# Redesigning a nanobody against a hydrogenase maturation factor

The target was a hydrogenase maturation factor from Burkholderiaceae, or possibly one domain of it.

Target sequence: MRTYEHHGFTLEVSVESDFTFRPVDRTAMHAGYVAVVRVLQAGHVVATFSPLRYGDVAGRPFNTEVDALTGGHDAASKIVDELFSQS

Starting nanobody, numbered sequentially rather than by an antibody scheme: DVQLQASGGGSVQAGGSLRLSCVASQNIFSKYLAGWYRQVPGSQRERVALIFQDIIRYAGSVEGRFTISRDNAKNSIYLQMNNLKPEDSAVYYCRALGLDDYWGQGTQVTVSS

Predicted structure:
Amino acid sequence: MRTYEHHGFTLEVSVESDFTFRPVDRTAMHAGYVAVVRVLQAGHVVATFSPLRYGDVAGRPFNTEVDALTGGHDAASKIVDELFSQS
Amino acid sequence: DVQLQASGGGSVQAGGSLRLSCVASQNIFSKYLAGWYRQVPGSQRERVALIFQDIIRYAGSVEGRFTISRDNAKNSIYLQMNNLKPEDSAVYYCRALGLDDYWGQGTQVTVSS
């Protein structure tokens, strides 16, 4: 897990391994990595978002842990800016 | 690739109501910031209403008249517009913002005095 500060918010980004279930032989296969993101407002006002799981839009996981971390951080930053920025 | 389809625009007299719909081709509104924006020719798009999880924000000019909602089972967001004014006339766009940035094609709203 990495923690970032962004415009008075705390962005907690962790990476989880993702697995695909194979119905034919009922095994789980490692499919890549997903970002799990929490957004918290530091200080006296708490805006806590439910944890979000990010693969791509089609549900495909990222190939590397670094890509998942970067993707989760980028998505959380953009959302916070759009919701709370006046520009 | 995700596609957003906006609909529900039309012409209405001042004081009237309209309901806009935006349908996504995939389940995106549960994870992405979703919203409605509007644009008058010659101006920049402006934020109208945003929804992310349980947070909802409105532009001051529409607060109390417009209501955004989301139905994740239908991959849809909506904008209920009441007490419409000529100043609300614009092309309305839906958006989904997250890892990527998706826009709908827009739907025209025309409010006549």

All structures here were computed, so read every effect on binding as a prediction, not a measurement.

## Design 1: R to M at position 57, G to T at 98, L to I at 99

Taken together, these changes appeared to strongly disfavor predicted binding. Binder L99 had rested against target Y54, F62, G71 and A75, whereas isoleucine kept only F62 and G71 and added D56. Positions 98 and 99 lost their backbone hydrogen bonds to target K78, and methionine gave up arginine's bond to the target L83 backbone. Two adjacent beta-branched residues may have constrained CDR3. The starting nanobody remained the template.

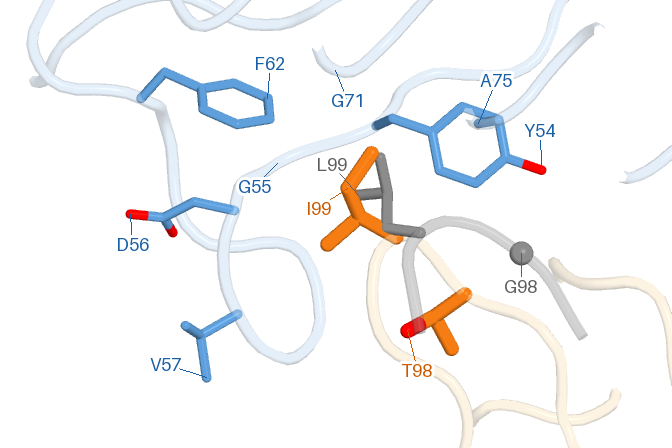
L to I at 99 and G to T at 98 near target Y54, F62 and A75, with old side chains gray, new ones orange and target residues blue. Only one of the repeated predictions is pictured each time, with dashes for its possible hydrogen bonds; the text follows the consensus of the predictions, so the two can differ.

## Design 2: Y to E at position 32, L to S at 50, F to W at 52

For this trio, the model expected binding to fall. Glutamate still met target Y54 but no longer V57, and the small serine lost most of leucine's contact with target E82 and L83. Tryptophan stayed on the hydrophobic patch of target F49, I79 and L83, trading L52 for A47 as the nanobody shifted.

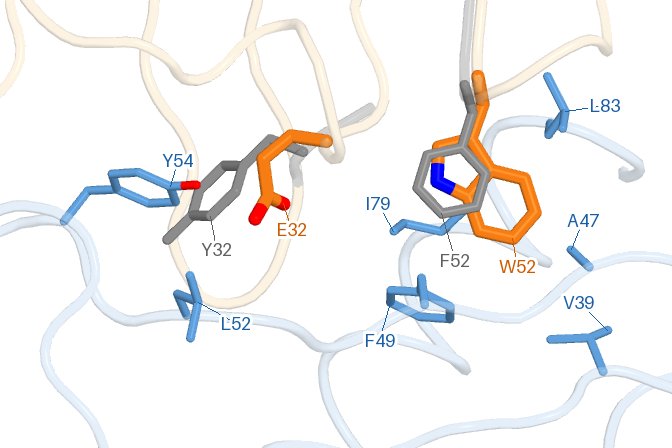
F to W at 52 and Y to E at 32, with target F49, Y54, I79 and L83.

## Design 3: K to R at position 31, A to I at 34, G to L at 98

The predicted interface was likely worse than the template's. Leucine reached target F49 and P51, but the backbone hydrogen bonds from binder 98 to target K78 and from binder 31 to target Y54 disappeared. Neither R31 nor I34 found a stable partner on the target, and binder Q53 let go of target F49 and S50.

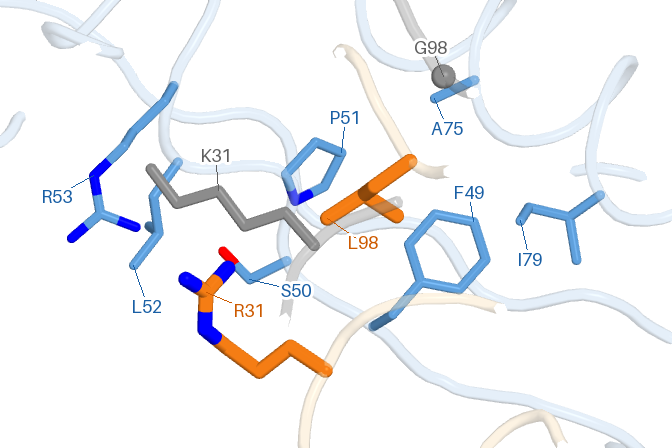
G to L at 98 and K to R at 31, with target F49, P51 and L52.

## Design 4: F to H at position 52, R to K at 57, L to F at 97

As a set, these appeared to disfavor binding in the model. Binder F52 had covered target F49, L52, I79 and L83, while the smaller, more polar histidine held only F49 and L83. Lysine lay against target L83 and F84 without arginine's hydrogen bond. Binder F97 traded target E82 for I79, and the nanobody moved.

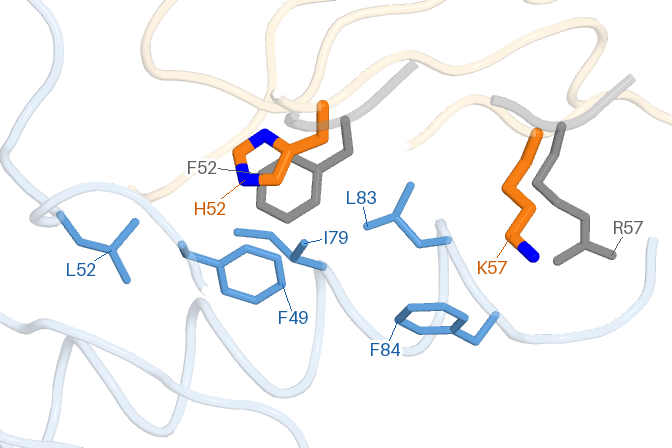
F to H at 52 and R to K at 57, with target F49, I79, L83 and F84.

## Design 5: L to F at position 97, G to L at 98, L to N at 99

Binding was expected to fall with this rewritten CDR3. Binder F97 and L98 both reached target I79, and L98 also met target F49 and P51. Asparagine hydrogen-bonded to the target L52 backbone but abandoned target F62, G71 and A75. Both backbone bonds to target K78 went too, so the losses plausibly outweighed the new packing.

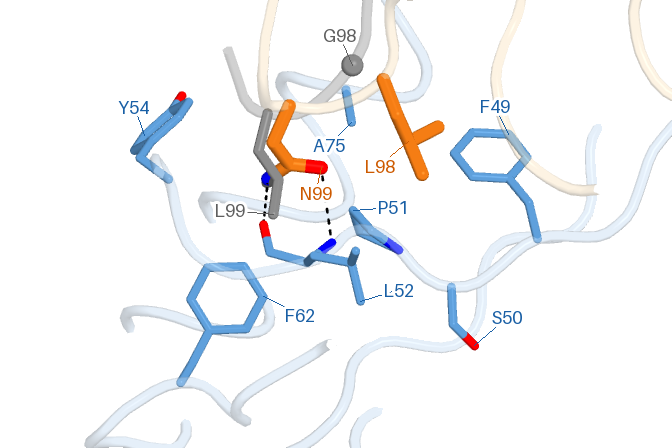
L to N at 99 and G to L at 98, with target F49, P51, L52 and F62.

## Design 6: Q to M at position 26, I to L at 55, Y to L at 102

The modeled interface was likely about equal to the template's. In a shifted pose, binder 26 moved from target V57 to D56, binder 55 moved from target F49 to V46, and binder 102 lost target V57. New contacts, including a bond from binder Q53 to the target T48 backbone, may have compensated. The changes were not carried forward.

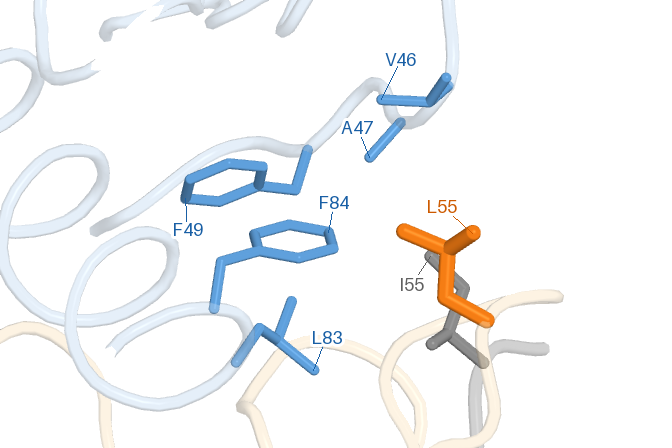
I to L at 55, with target V46, A47 and F49.

## Design 7: L to V at position 50, F to Y at 52, L to F at 97

Together, these appeared to weaken predicted binding sharply. Valine only grazed target E82 and L83, tyrosine lost target L52, and binder F97 again left target E82 for I79. The nanobody shifted and lost hydrogen bonds to target Y54 and S50. Even conservative changes can add up, although these contacts did not fully explain so large a drop.

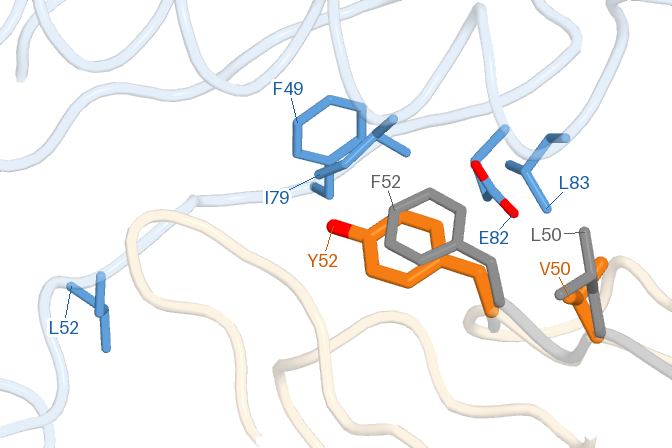
F to Y at 52 and L to V at 50, with target F49, I79, E82 and L83.

## Design 8: L to R at position 50, R to F at 57, L to W at 97

The model expected binding to fall steeply, and it could not place the nanobody reliably. The original residues had all met the target helix carrying K78, E82 and L83. Bulkier side chains at 50 and 97 may have crowded that helix, but there were no trustworthy new contacts to check.

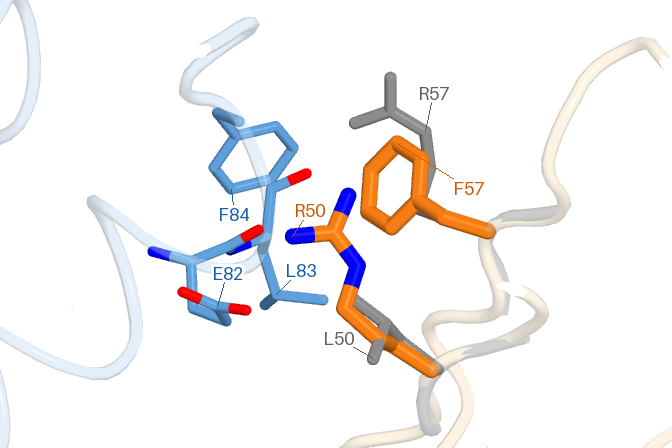
L to R at 50 and R to F at 57, laid onto the template's pose beside target E82, L83 and F84.

## Design 9: L to D at position 33, L to K at 97, L to F at 99

The predicted interface was likely far worse than the template's, and no dependable pose emerged. Binder L33 had sat against target I79, E82 and L83, L97 against target K78 and E82, and L99 beside target F62. Aspartate near E82 and lysine near K78 would each replace hydrophobic packing with a like charge, which could explain the result.

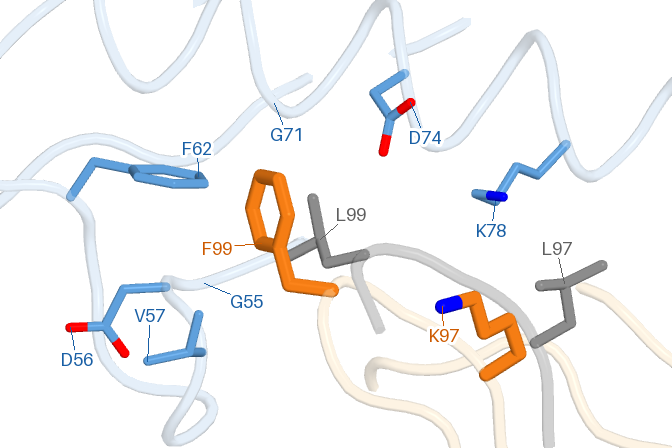
L to F at 99 and L to K at 97, with target F62, G71, D74 and K78.

## Design 10: K to R at position 31, R to M at 57, G to L at 98

In combination, these appeared to favor predicted binding, and the design became the template. Where glycine had offered no side chain, binder L98 packed against target F49, P51, A75 and I79 while keeping the backbone bond to K78. Binder R31 lay along target L52 and Y54, though M57 only brushed the target helix. The pose shifted, and binder Q26 and Y32 gained bonds to the backbone of target G55 and L52, respectively.

Each change had already appeared in a losing design, so context evidently mattered. Design 3 differed from this one only in having I34 and R57.

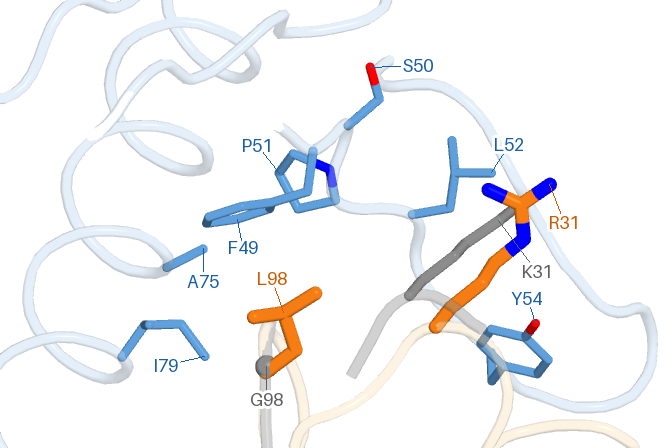
G to L at 98 and K to R at 31, with target F49, P51, Y54, A75 and I79.

## Design 11: N to Y at position 27, R to A at 31, Y to F at 32

Against the new template, binding was expected to drop sharply. Binder 27 lost its backbone bond to target Y54, and alanine could not reproduce arginine's packing against target L52 and Y54. Phenylalanine kept the Y54 contact but lost the bond to the L52 backbone, presumably for lack of a hydroxyl.

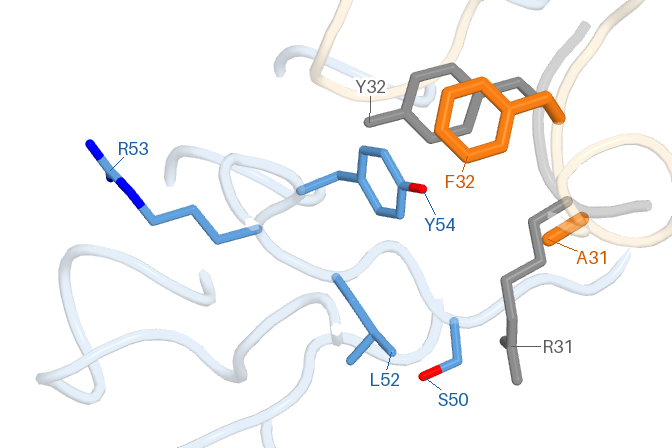
Y to F at 32 and R to A at 31, with target L52, R53 and Y54.

## Design 12: A to I at position 34, Q to N at 53, M to R at 57

This interface was predicted to be worse than the template's. Arginine recovered its bond to the target L83 backbone, but the shorter asparagine lost glutamine's bond to the target T48 backbone. Binder Q26 and Y32 also lost their bonds. As in design 3, binder I34 made no lasting target contact, so any effect it had was probably indirect.

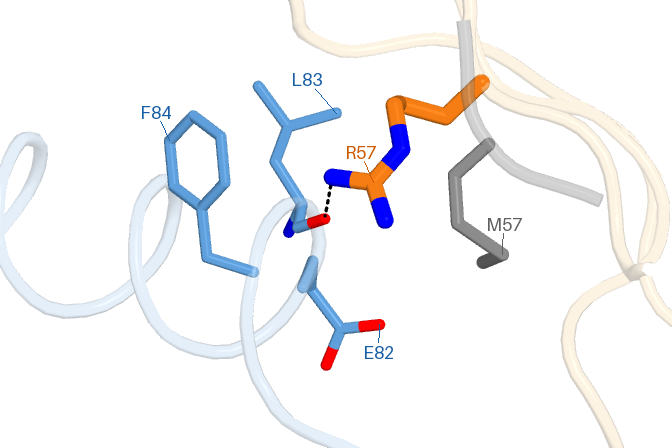
M to R at 57, with target E82, L83 and F84.

## Design 13: Y to R at position 32, F to I at 52, Y to F at 102

As a group, these appeared to strongly disfavor modeled binding. Isoleucine retained target F49, I79 and L83, so the clearer losses lay elsewhere. Binder R32 left target L52 and Y54, and binder F102 lacked tyrosine's bond to the target Y54 backbone. As the nanobody moved, its I28 and R31 also came off Y54.

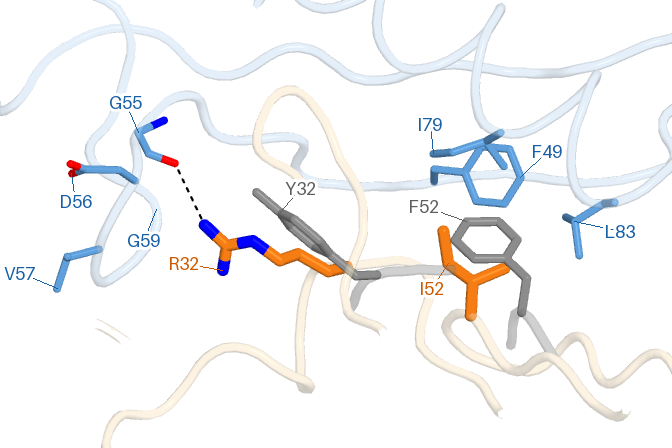
F to I at 52 and Y to R at 32, with target F49, D56, V57 and I79.

## Design 14: F to L at position 52, L to F at 98, L to F at 99

The model expected a large fall in binding. Leucine at 52 no longer reached target L83. Binder F98 gave up target F49, P51 and I79 and the bond to K78, and both new rings settled against target Y54. Binder I28 and R31 lost that same tyrosine, suggesting that the enlarged CDR3 displaced CDR1.

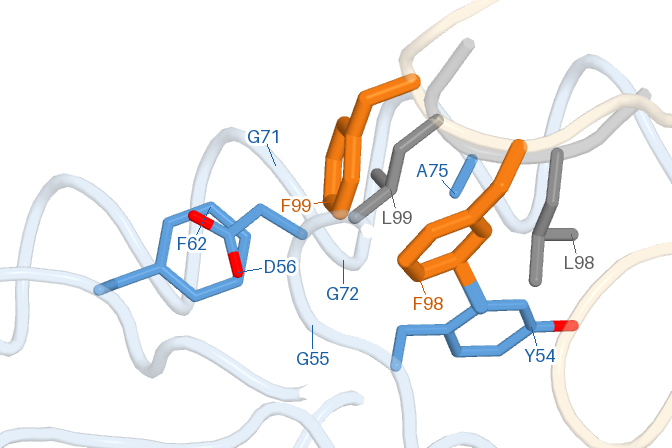
L to F at both 98 and 99, with target Y54, F62, G71 and A75.

## Design 15: I to Y at position 28, I to P at 55, Y to N at 102

The computed interface was likely much worse than the template's, with no reliable placement. Binder I28 had packed against target Y54, binder Y102 had bonded to its backbone, and binder I55 had met target L83 and F84. Disturbing both regions at once may have been too much, but no single cause could be identified.

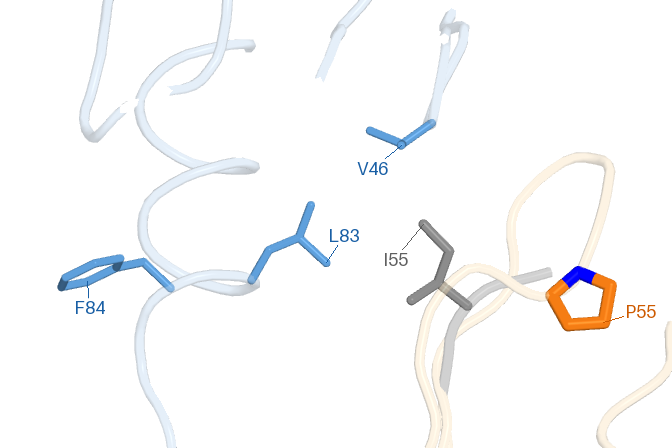
I to P at 55, with target V46, L83 and F84.

## Design 16: I to Y at position 28, Y to F at 32, F to Q at 52

Taken together, these appeared to cut predicted binding severely. Both CDR1 positions came away from target Y54 in a shifted pose, and binder F32 again made no bond to target L52. Glutamine retained target F49 but lost I79 and L83, consistent with a polar amide being a poor match for that hydrophobic surface.

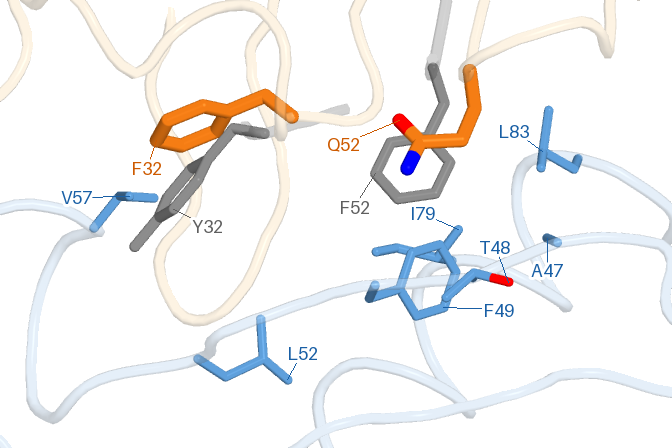
F to Q at 52 and Y to F at 32, with target F49, L52, I79 and L83.

## Design 17: L to R at position 33, L to Y at 98, D to N at 100

Binding was expected to fall a long way, and the pose was too uncertain to interpret. In the template, both leucines had touched target I79, and binder D100 had formed a salt bridge with target R53. A charge and a larger ring probably fitted poorly around I79, while neutral asparagine could not preserve the salt bridge.

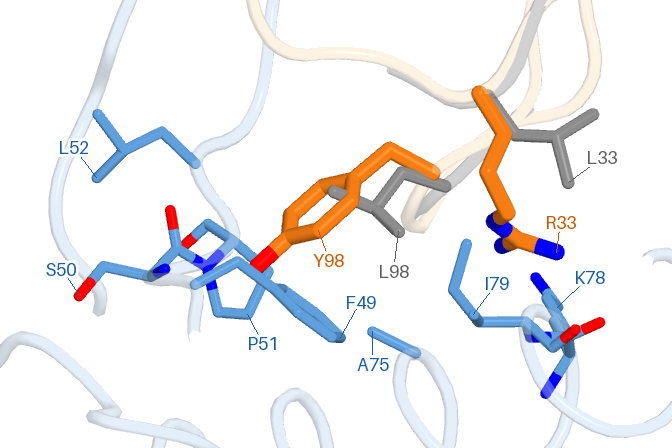
L to Y at 98 and L to R at 33, laid onto the template's pose beside target F49, P51, K78 and I79.

## Design 18: Y to W at position 32, L to P at 50, L to V at 97

The predicted interface was likely better than the template's, and all three changes were kept. Tryptophan preserved both the packing against target Y54 and the bond to the target L52 backbone, plausibly through its indole NH. Proline retained target L83 and valine retained target K78, though both lost E82.

Binder Q26 gained target A58, but the bonds from binder Y37 to target E82 and from binder L98 to target K78 disappeared. Binder R95 also came close to the like charge of K78. The contacts alone therefore did not explain the gain.

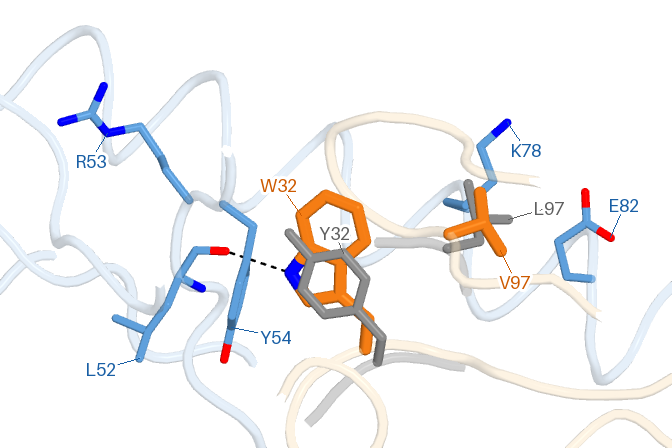
Y to W at 32 and L to V at 97, with target L52, Y54, K78 and E82.

## The resulting nanobody

Design 18 was the best overall, with a confidently modeled interface and better predicted binding than the start. It combined R31, M57 and L98 from design 10 with W32, P50 and V97.

Final sequence: DVQLQASGGGSVQAGGSLRLSCVASQNIFSRWLAGWYRQVPGSQRERVAPIFQDIIMYAGSVEGRFTISRDNAKNSIYLQMNNLKPEDSAVYYCRAVLLDDYWGQGTQVTVSS

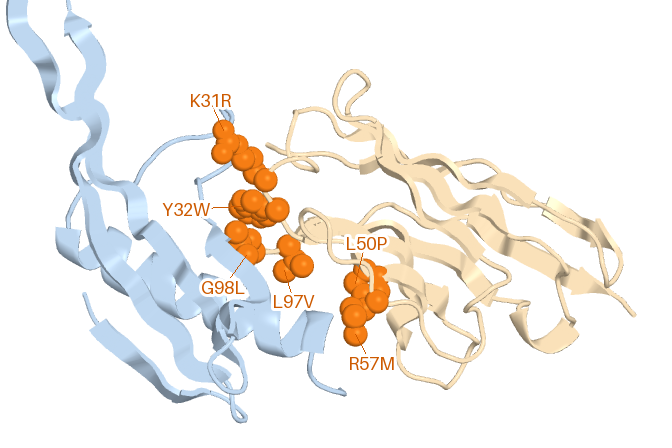
The whole final complex, with the target pale blue, the binder pale orange and side chains that differ from the start as orange spheres.

## What this target wants from a binder

Changes always came in threes, so preferences at single positions are inferences. The predictions favored hydrophobic cover over target F49, I79 and L83, supplied by binder L33, F52 and L98, with binder L99 reaching target F62 and G71. Every design that replaced L33, F52 or L99 lost, and introducing L98 paid off only alongside R31 and M57.

Around target L52 and Y54, they favored packing from binder I28 and R31, plus an aromatic hydrogen-bond donor, tyrosine or tryptophan, at 32. Along the target helix, the best design kept binder R95 paired with target E82 and binder R47 bonded to the target backbone, while accepting compact nonpolar residues at 50 and 97.

The predictions went against combinations that put a charge at binder 33, large rings at 97 to 99, isoleucine at 34, or a residue at 32 that lacked either the ring or the donor.